Mutating a nanobody against a bacterial YbjN domain-containing protein

The target was a bacterial YbjN domain-containing protein: MEHPPATPEQLDVAEALLVGWLEREQVDNPAVASVERDTTHDRRWYVRLRGEEREFFSALFTLGQRTLSFDSYYLPAPLENHGQFYAHLLRRNRTMYGGSFNIGPEDAIYITGQHPVHTLTEVDLDRMLGSLYAWVEQSFRTALRLGFGSHFTPPPAPDASA

The starting nanobody, numbered sequentially like the target, was: QVQLVESGGGLVQAGGSLRLSCAASGSTFSNYGFGWYRQAPGKQRELVAAILSKGLTFYADSVKGRFTISRGNAKNTVYLQMNSLSVEDTAVYYCAADSLDRDLSILAPSLVEYWGQGTQVTVSS

The predicted pose of the binder on its target:
Amino acid sequence: MEHPPATPEQLDVAEALLVGWLEREQVDNPAVASVERDTTHDRRWYVRLRGEEREFFSALFTLGQRTLSFDSYYLPAPLENHGQFYAHLLRRNRTMYGGSFNIGPEDAIYITGQHPVHTLTEVDLDRMLGSLYAWVEQSFRTALRLGFGSHFTPPPAPDASA
Amino acid sequence: QVQLVESGGGLVQAGGSLRLSCAASGSTFSNYGFGWYRQAPGKQRELVAAILSKGLTFYADSVKGRFTISRGNAKNTVYLQMNSLSVEDTAVYYCAADSLDRDLSILAPSLVEYWGQGTQVTVSS
Repeated sequence: MEHPPATPEQLDVAEALLVGWLEREQVDNPAVASVERDTTHDRRWYVRLRGEEREFFSALFTLGQRTLSFDSYYLPAPLENHGQFYAHLLRRNRTMYGGSFNIGPEDAIYITGQHPVHTLTEVDLDRMLGSLYAWVEQSFRTALRLGFGSHFTPPPAPDASA
Repeated sequence: QVQLVESGGGLVQAGGSLRLSCAASGSTFSNYGFGWYRQAPGKQRELVAAILSKGLTFYADSVKGRFTISRGNAKNTVYLQMNSLSVEDTAVYYCAADSLDRDLSILAPSLVEYWGQGTQVTVSS
């Protein structure tokens, strides 16, 4: 059974919850580098994250009438080992709650997820952001190696023939 | 928000060298990865070299050993040193930039956020 779309008043309440949470996260969560409102769209925010495996990545949070969603660019389409690369991501999807790796615009890989607006709490917001951070940090090194590893050269070693 | 201006193109004889420069302005230089693309008439724009997070570099097979990408952070400028040029290197060369939030996106031309206007390189036999 589909829930009815949120009323303007319900959206205002959900927005206040989200904005208050984002303001606290920006101050209290060291993984959050910045939060910016997207002034070109209604109820949309950019959250920049800093990680250990992946130095920086961002998530776009959009508050719609039925869901709060996030959309995070992950990597471009792989240059090699396509089967192994996609299998790696599909295997990760199996254990992910509330989101997935997927192919999006320009065949780039994204992580997207969503939660119903009518049940949204700060616990859900904590889980959404924490899950996204963990999914990126746990998958990125392997994905980079599988899809792109042979196209990058470490600094040249001393000439072996000399 | 980022503006890219290429310079250093021109006419050169085969076997010669050129150094291209790309001046970047309008945003924090260290937050960006950069690349050089080229496009010959009637061909698709192709990646030549890129410099990404943590100084990781990429080179197309056709230019490895001849071209070197580097960045001068003090001058907010990206360079492409091109040595041992051949007629196959004739093209318009474009500077490209993407935020490191989208690391590796510079490797896919359809994902590139900012392009320069281009500089012509012509290699004569």

All structures and binding outcomes described here were predicted by computer, and none was measured.

The first design, T57P+L104G+S110V, ranked far lower than its parent, the starting nanobody. In CDR3, Leu104 had rested against a hydrophobic patch formed by the target's Leu75, Pro76, Leu144, Phe148 and Phe152, which glycine left almost bare. Val110 stayed against target Glu106 without serine's hydrogen bond, while Pro57 in CDR2 met target Pro155. Uncovering the patch was the likeliest cause, although the three mutations were not separated.

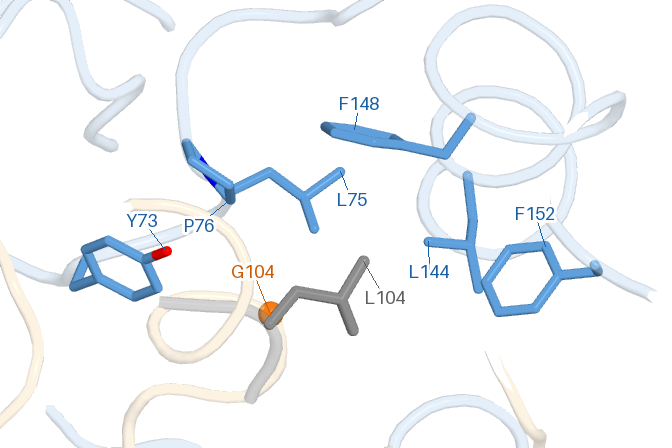
L104G is shown with the old side chain in gray, the new in orange, and target residues including Leu75, Pro76, Leu144, Phe148 and Phe152 in blue. Throughout, dashed lines are the polar contacts of just the one model drawn; only those that persist from model to model count as bonds in the text.

N31E, in CDR1, was predicted to improve binding. Asn31 had only grazed the target's Arg48, whereas glutamate formed a salt bridge with it and lay against both Arg48 and target Phe56. The binder's Asp101 already paired with this arginine, so the site appeared to welcome another carboxylate. This design became the parent.

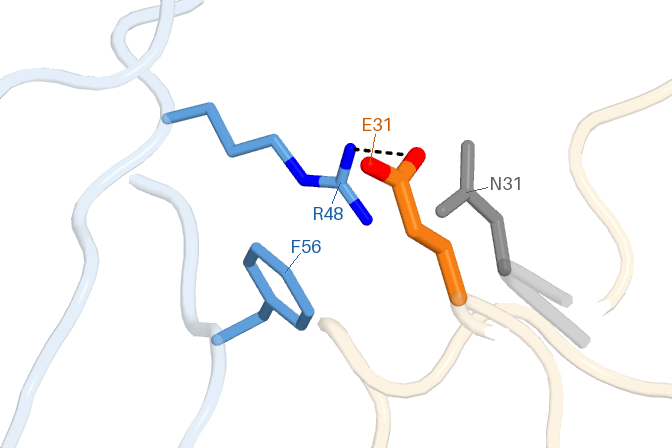
N31E is shown beside target Arg48 and Phe56.

D101E, in CDR3, was expected to hurt binding severely. Glutamate kept the salt bridge to target Arg48 and the main-chain hydrogen bond to target Arg54, but lost aspartate's hydrogen bond to target Ser58. The binder's Glu31 also came away from target Phe56. Since the charge was unchanged, the extra methylene probably put the carboxylate in a poorer position.

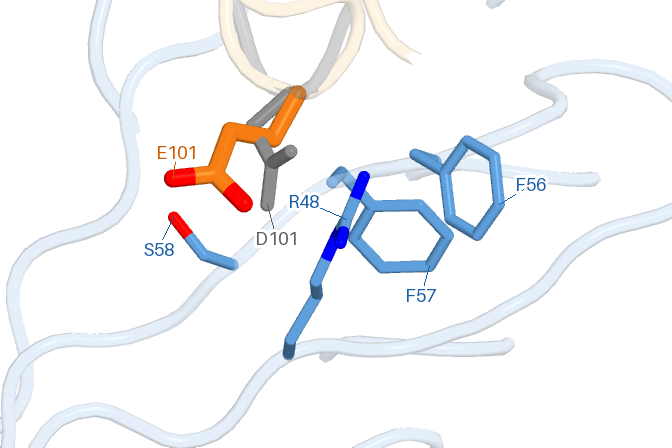
D101E is shown with target Arg48, Phe56, Phe57 and Ser58.

With L104Y, the design ranked far below the parent. Tyrosine stayed against the target's Leu75 and Leu144 but traded Pro76 and Phe148 for Phe140 and Phe152. Elsewhere, new main-chain hydrogen bonds appeared, but the binder's Asp101 lost its bond to target Arg54, and Glu31 fitted less closely against the target. In this parent, the larger ring seemed to be accommodated at a cost to other parts of the interface.

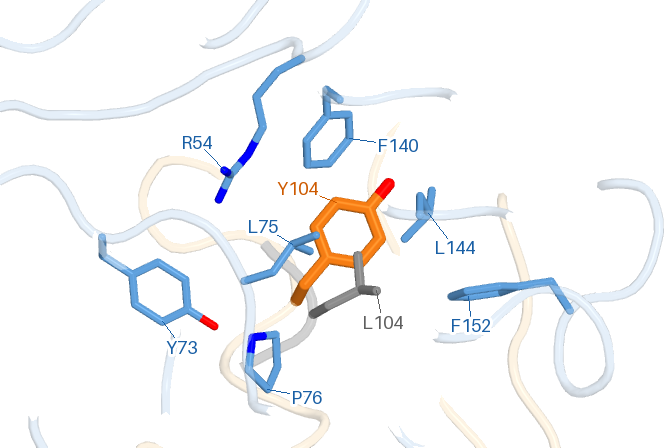
L104Y is shown among target Leu75, Pro76, Phe140, Leu144 and Phe152.

E31W+L104Y was predicted to impair binding greatly. Tryptophan gave up the salt bridge and scarcely reached target Arg48. Tyr104 again missed target Pro76 and Phe148, and the binder's Asp101 and Asp103 lost main-chain hydrogen bonds. Replacing a useful charge with bulk thus did not rescue the tyrosine design.

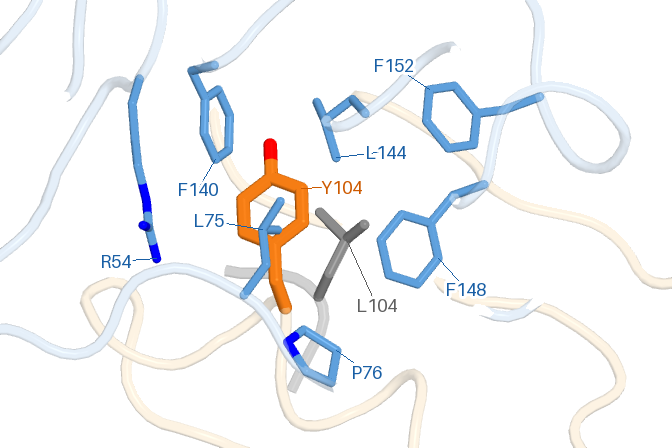
L104Y is shown with target Arg54, Leu75, Pro76, Phe140, Leu144, Phe148 and Phe152.

L52V+A108Y ranked higher than the parent. In CDR3, Ala108 had only brushed target Pro76, but tyrosine spread over the target's Pro76, Ala77 and Leu79 and hydrogen-bonded to the Ala77 backbone. A ring tipped with a hydroxyl can suit such a loop, which offers both nonpolar side chains and polar main-chain groups. Neither leucine nor valine at CDR2 position 52 made lasting contact here, so Tyr108 was the more plausible contributor, though it was not tested alone. Both mutations were carried forward.

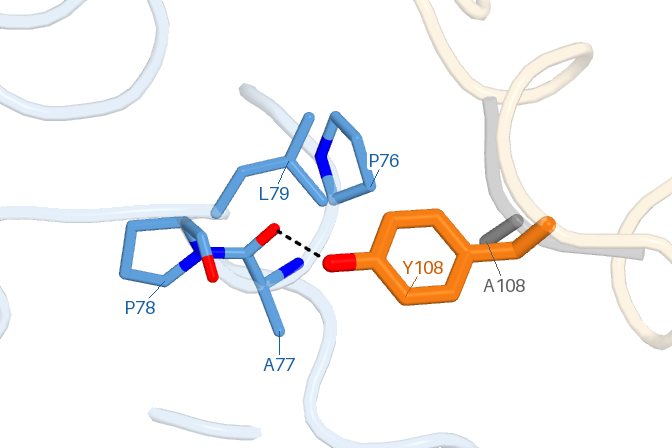
A108Y is shown against target Pro76, Ala77, Pro78 and Leu79.

For F58Q+L104W+L111R, the prediction was greatly impaired binding. In CDR2, Phe58 had touched the target's His151 and Phe152, and glutamine kept only His151. Trp104 reached the same target residues as leucine, and Arg111 gained a salt bridge to target Glu106. Lost aromatic contact or strain from the bulky tryptophan may have outweighed that gain, but the contacts did not clearly explain so large a drop.

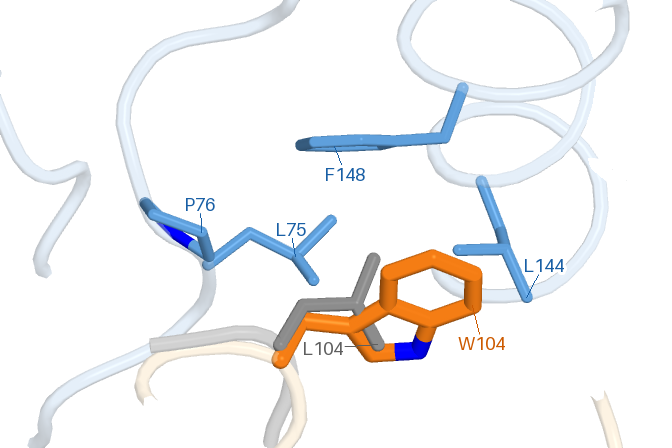
L104W is shown among target Leu75, Pro76, Leu144 and Phe148.

R102E+Y108M, both in CDR3, ranked lower. Despite the charge reversal, Glu102 lay against target Tyr73 as arginine had. Met108 still covered target Pro76 and Leu79 but no longer touched or hydrogen-bonded to Ala77. This suggested that tyrosine offered more than hydrophobic surface, although the new negative charge may have shared the blame.

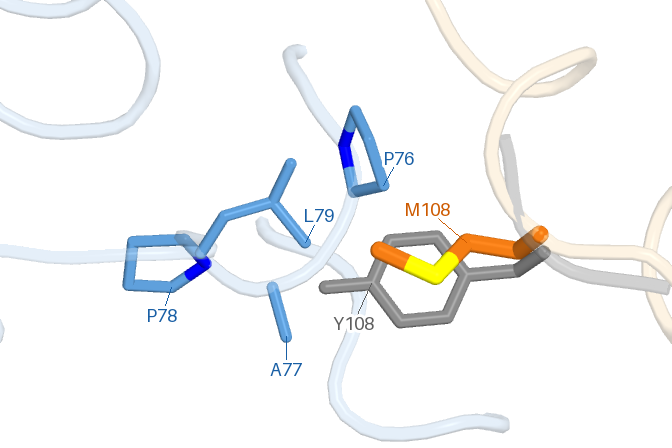
Y108M is shown beside the target loop from Pro76 to Leu79.

S53N+Y108N was expected to hurt binding. In CDR2, Ser53 had leaned on target Glu55, and asparagine formed hydrogen bonds to the target backbone at Glu53 and Glu55. Asn108, however, let go of target Pro76, Ala77 and Leu79. The new bonds apparently could not make up for the missing ring.

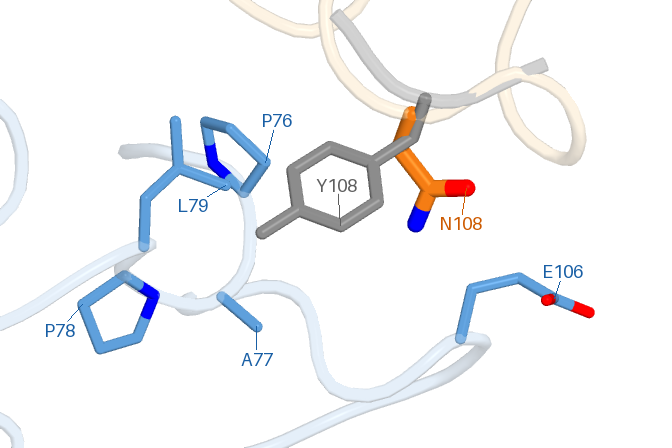
Y108N is shown with target Pro76, Ala77, Pro78, Leu79 and Glu106.

F58Y left the ranking essentially unchanged. Tyrosine sat against target His151 and Phe152 just as phenylalanine had, and its hydroxyl found no hydrogen-bond partner on the target. Either ring seemed to serve, and the parent kept Phe58.

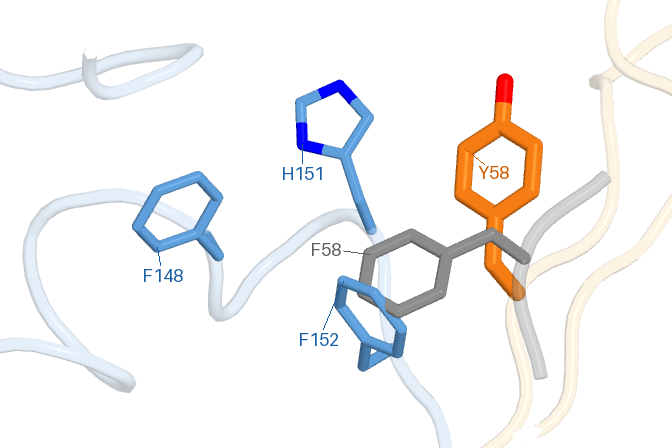
F58Y is shown near target Phe148, His151 and Phe152.

The CDR3 pair S99W+L100H ranked much lower. Ser99 and Leu100 had made only glancing contact, whereas Trp99 settled on target Arg48 and His100 on target Phe56. Meanwhile, the binder's Glu31 lost its close fit against both residues, as did Asp101 against Arg48. The newcomers may have crowded the acidic side chains that already occupied this surface.

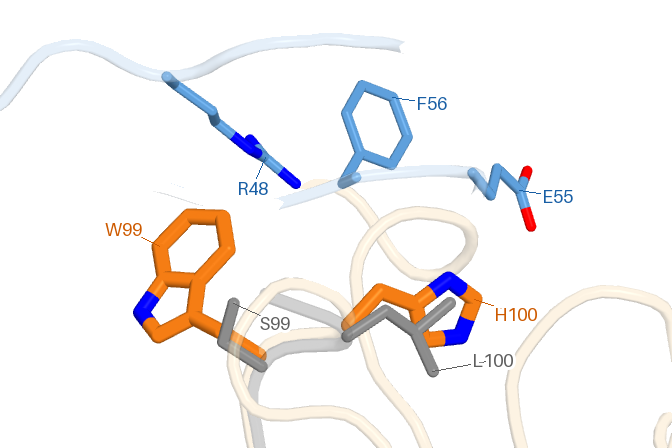
S99W+L100H is shown with target Arg48, Glu55 and Phe56.

S105F, also in CDR3, was predicted to impair binding. Serine had hardly touched the target, while phenylalanine pressed against the target's Tyr73, Pro76 and Ala108. Its neighbours in the binder gave ground: Arg102 left target Tyr73, Tyr108 eased away from target Ala77, and Ser110 lost its hydrogen bond to target Glu106. The added ring probably disturbed the loop more than its own contacts were worth.

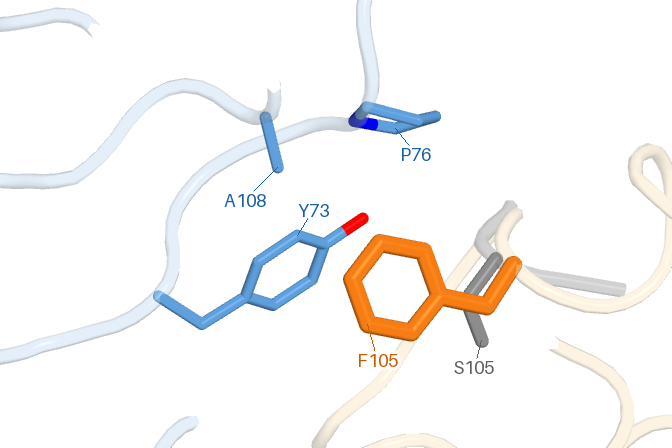
S105F is shown with the target's Tyr73, Pro76 and Ala108.

L56F+F58S+S99D ranked about level with the parent. In CDR2, the binder's Phe56 kept leucine's contact with target Phe152 and extended along Thr153, Pro154 and Pro155. The binder's Ser58 stayed against Phe152 and hydrogen-bonded to the backbone of target His151, while Asp99 added a salt bridge to target Arg48. Removing the ring at position 58 may have offset these gains, or they may have been worth little. None of the mutations was kept.

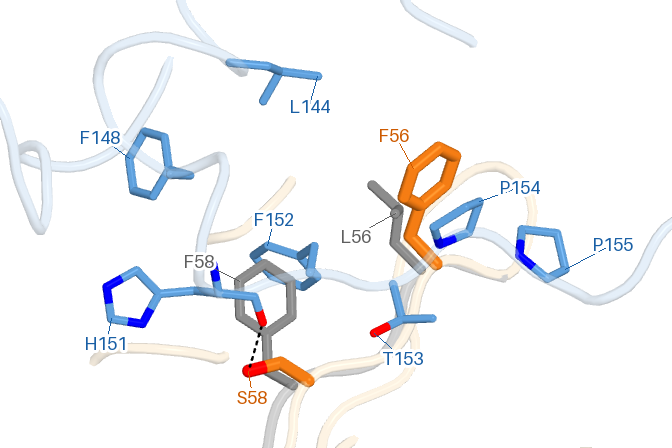
L56F+F58S is shown along the target stretch from His151 to Pro155.

S99T+S105G was expected to hurt binding badly. Before and after, position 99 only skimmed target Arg48, and position 105 only skimmed target Tyr73 and Pro76. The binder's Tyr108 fitted less closely against target Ala77, but the contacts did not account for the size of the fall. One possibility was that glycine made CDR3 too flexible.

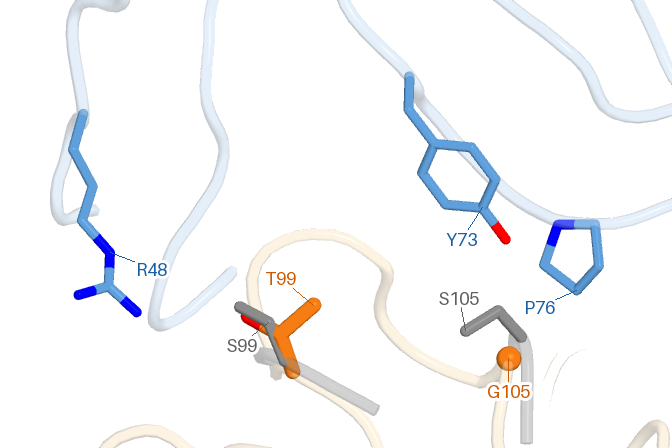
S99T+S105G is shown with target Arg48, Tyr73 and Pro76.

S110Y made no appreciable difference to predicted binding. Serine's hydrogen bond to target Glu106 gave way to a tyrosine resting against the same residue, which suggested that the bond was replaceable. The parent was retained.

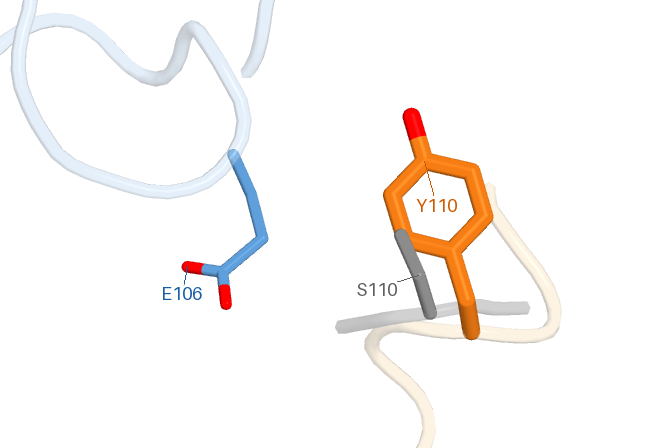
S110Y is shown beside target Glu106.

F58Y+D98N+L104Y was predicted to improve binding. This time Tyr104 kept all of leucine's partners, the target's Leu75, Pro76, Leu144 and Phe148, and added Phe152. New hydrogen bonds joined the binder's Lys54, Asp101 and Ser105 to target Glu53, Ser58 and Tyr73, respectively. Tyr58 made the same contacts as phenylalanine, and CDR3 position 98 had no consistent contact before or after. L104Y had ranked far lower in an earlier parent and F58Y alone had been neutral, so tyrosine's fit probably depended on its surroundings. Asn98 or the inherited Val52 and Tyr108 might have repositioned the loop, but no design isolated the cause. All three mutations entered the new parent.

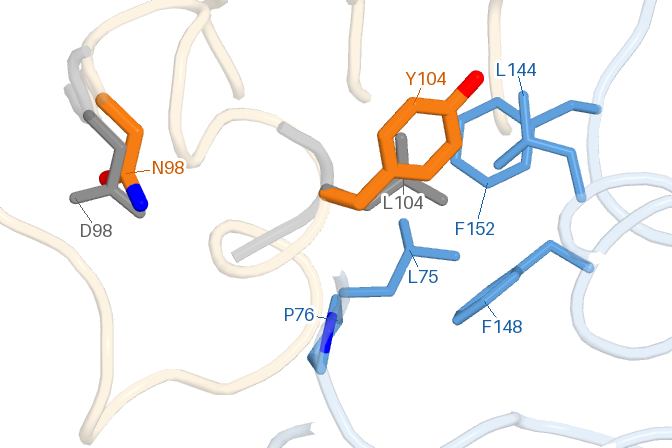
D98N+L104Y is shown with target Leu75, Pro76, Leu144, Phe148 and Phe152.

K54G+Y58F+D101E ranked lower than that parent. In CDR2, Lys54 had hydrogen-bonded to the target's Glu52, Glu53 and Glu55, and glycine lost those bonds. Glu101 kept the salt bridge to target Arg48 and gained a hydrogen bond to target Tyr46, but again failed to bond with target Ser58. The binder's Phe58 preserved the contacts of tyrosine, leaving the other two mutations as the likelier causes.

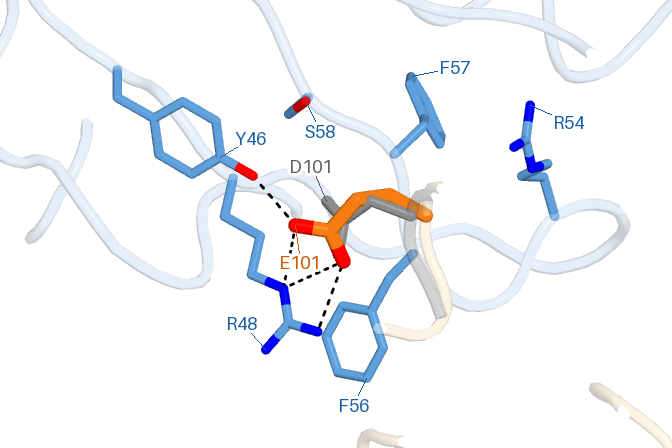
D101E is shown with target Tyr46, Arg48, Arg54, Phe56, Phe57 and Ser58.

The best design overall carried N31E+L52V+F58Y+D98N+L104Y+A108Y. It ranked far higher than the starting nanobody, and its interface was predicted with confidence.

Its sequence was: QVQLVESGGGLVQAGGSLRLSCAASGSTFSEYGFGWYRQAPGKQRELVAAIVSKGLTYYADSVKGRFTISRGNAKNTVYLQMNSLSVEDTAVYYCAANSLDRDYSILYPSLVEYWGQGTQVTVSS

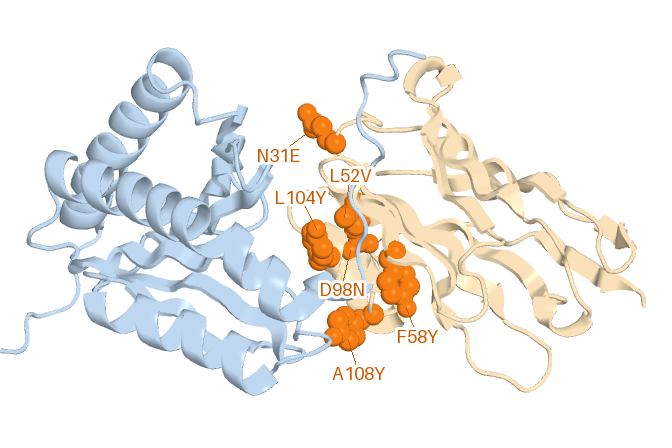
The final complex is shown with the target in pale blue, the binder in pale orange, and side chains that differ from the start as orange spheres.

Against this target, the predictions favored acidic side chains around its Arg48: glutamate at binder position 31 and aspartate at 101, where the shorter acid also hydrogen-bonded to target Ser58. They favored covering the hydrophobic patch of target Leu75, Pro76, Leu144, Phe148 and Phe152 from position 104, with leucine or, only alongside the other final mutations, tyrosine. On the less direct evidence of combined mutations, they also favored tyrosine at 108 against the target's Pro76 and Ala77, and lysine at 54 along its acidic loop from Glu52 to Glu55. Either phenylalanine or tyrosine suited position 58, beside target His151 and Phe152.

The predictions argued against lengthening the binder's Asp101 or putting a bulky ring at 105. Designs with glycine at 54, 104 or 105, tryptophan at 31, 99 or 104, or a replacement for Tyr108 also ranked lower, though each carried other mutations too. Extra contacts alone were not enough, and the favored designs added them while keeping the acids on Arg48 and the hydrophobic patch covered.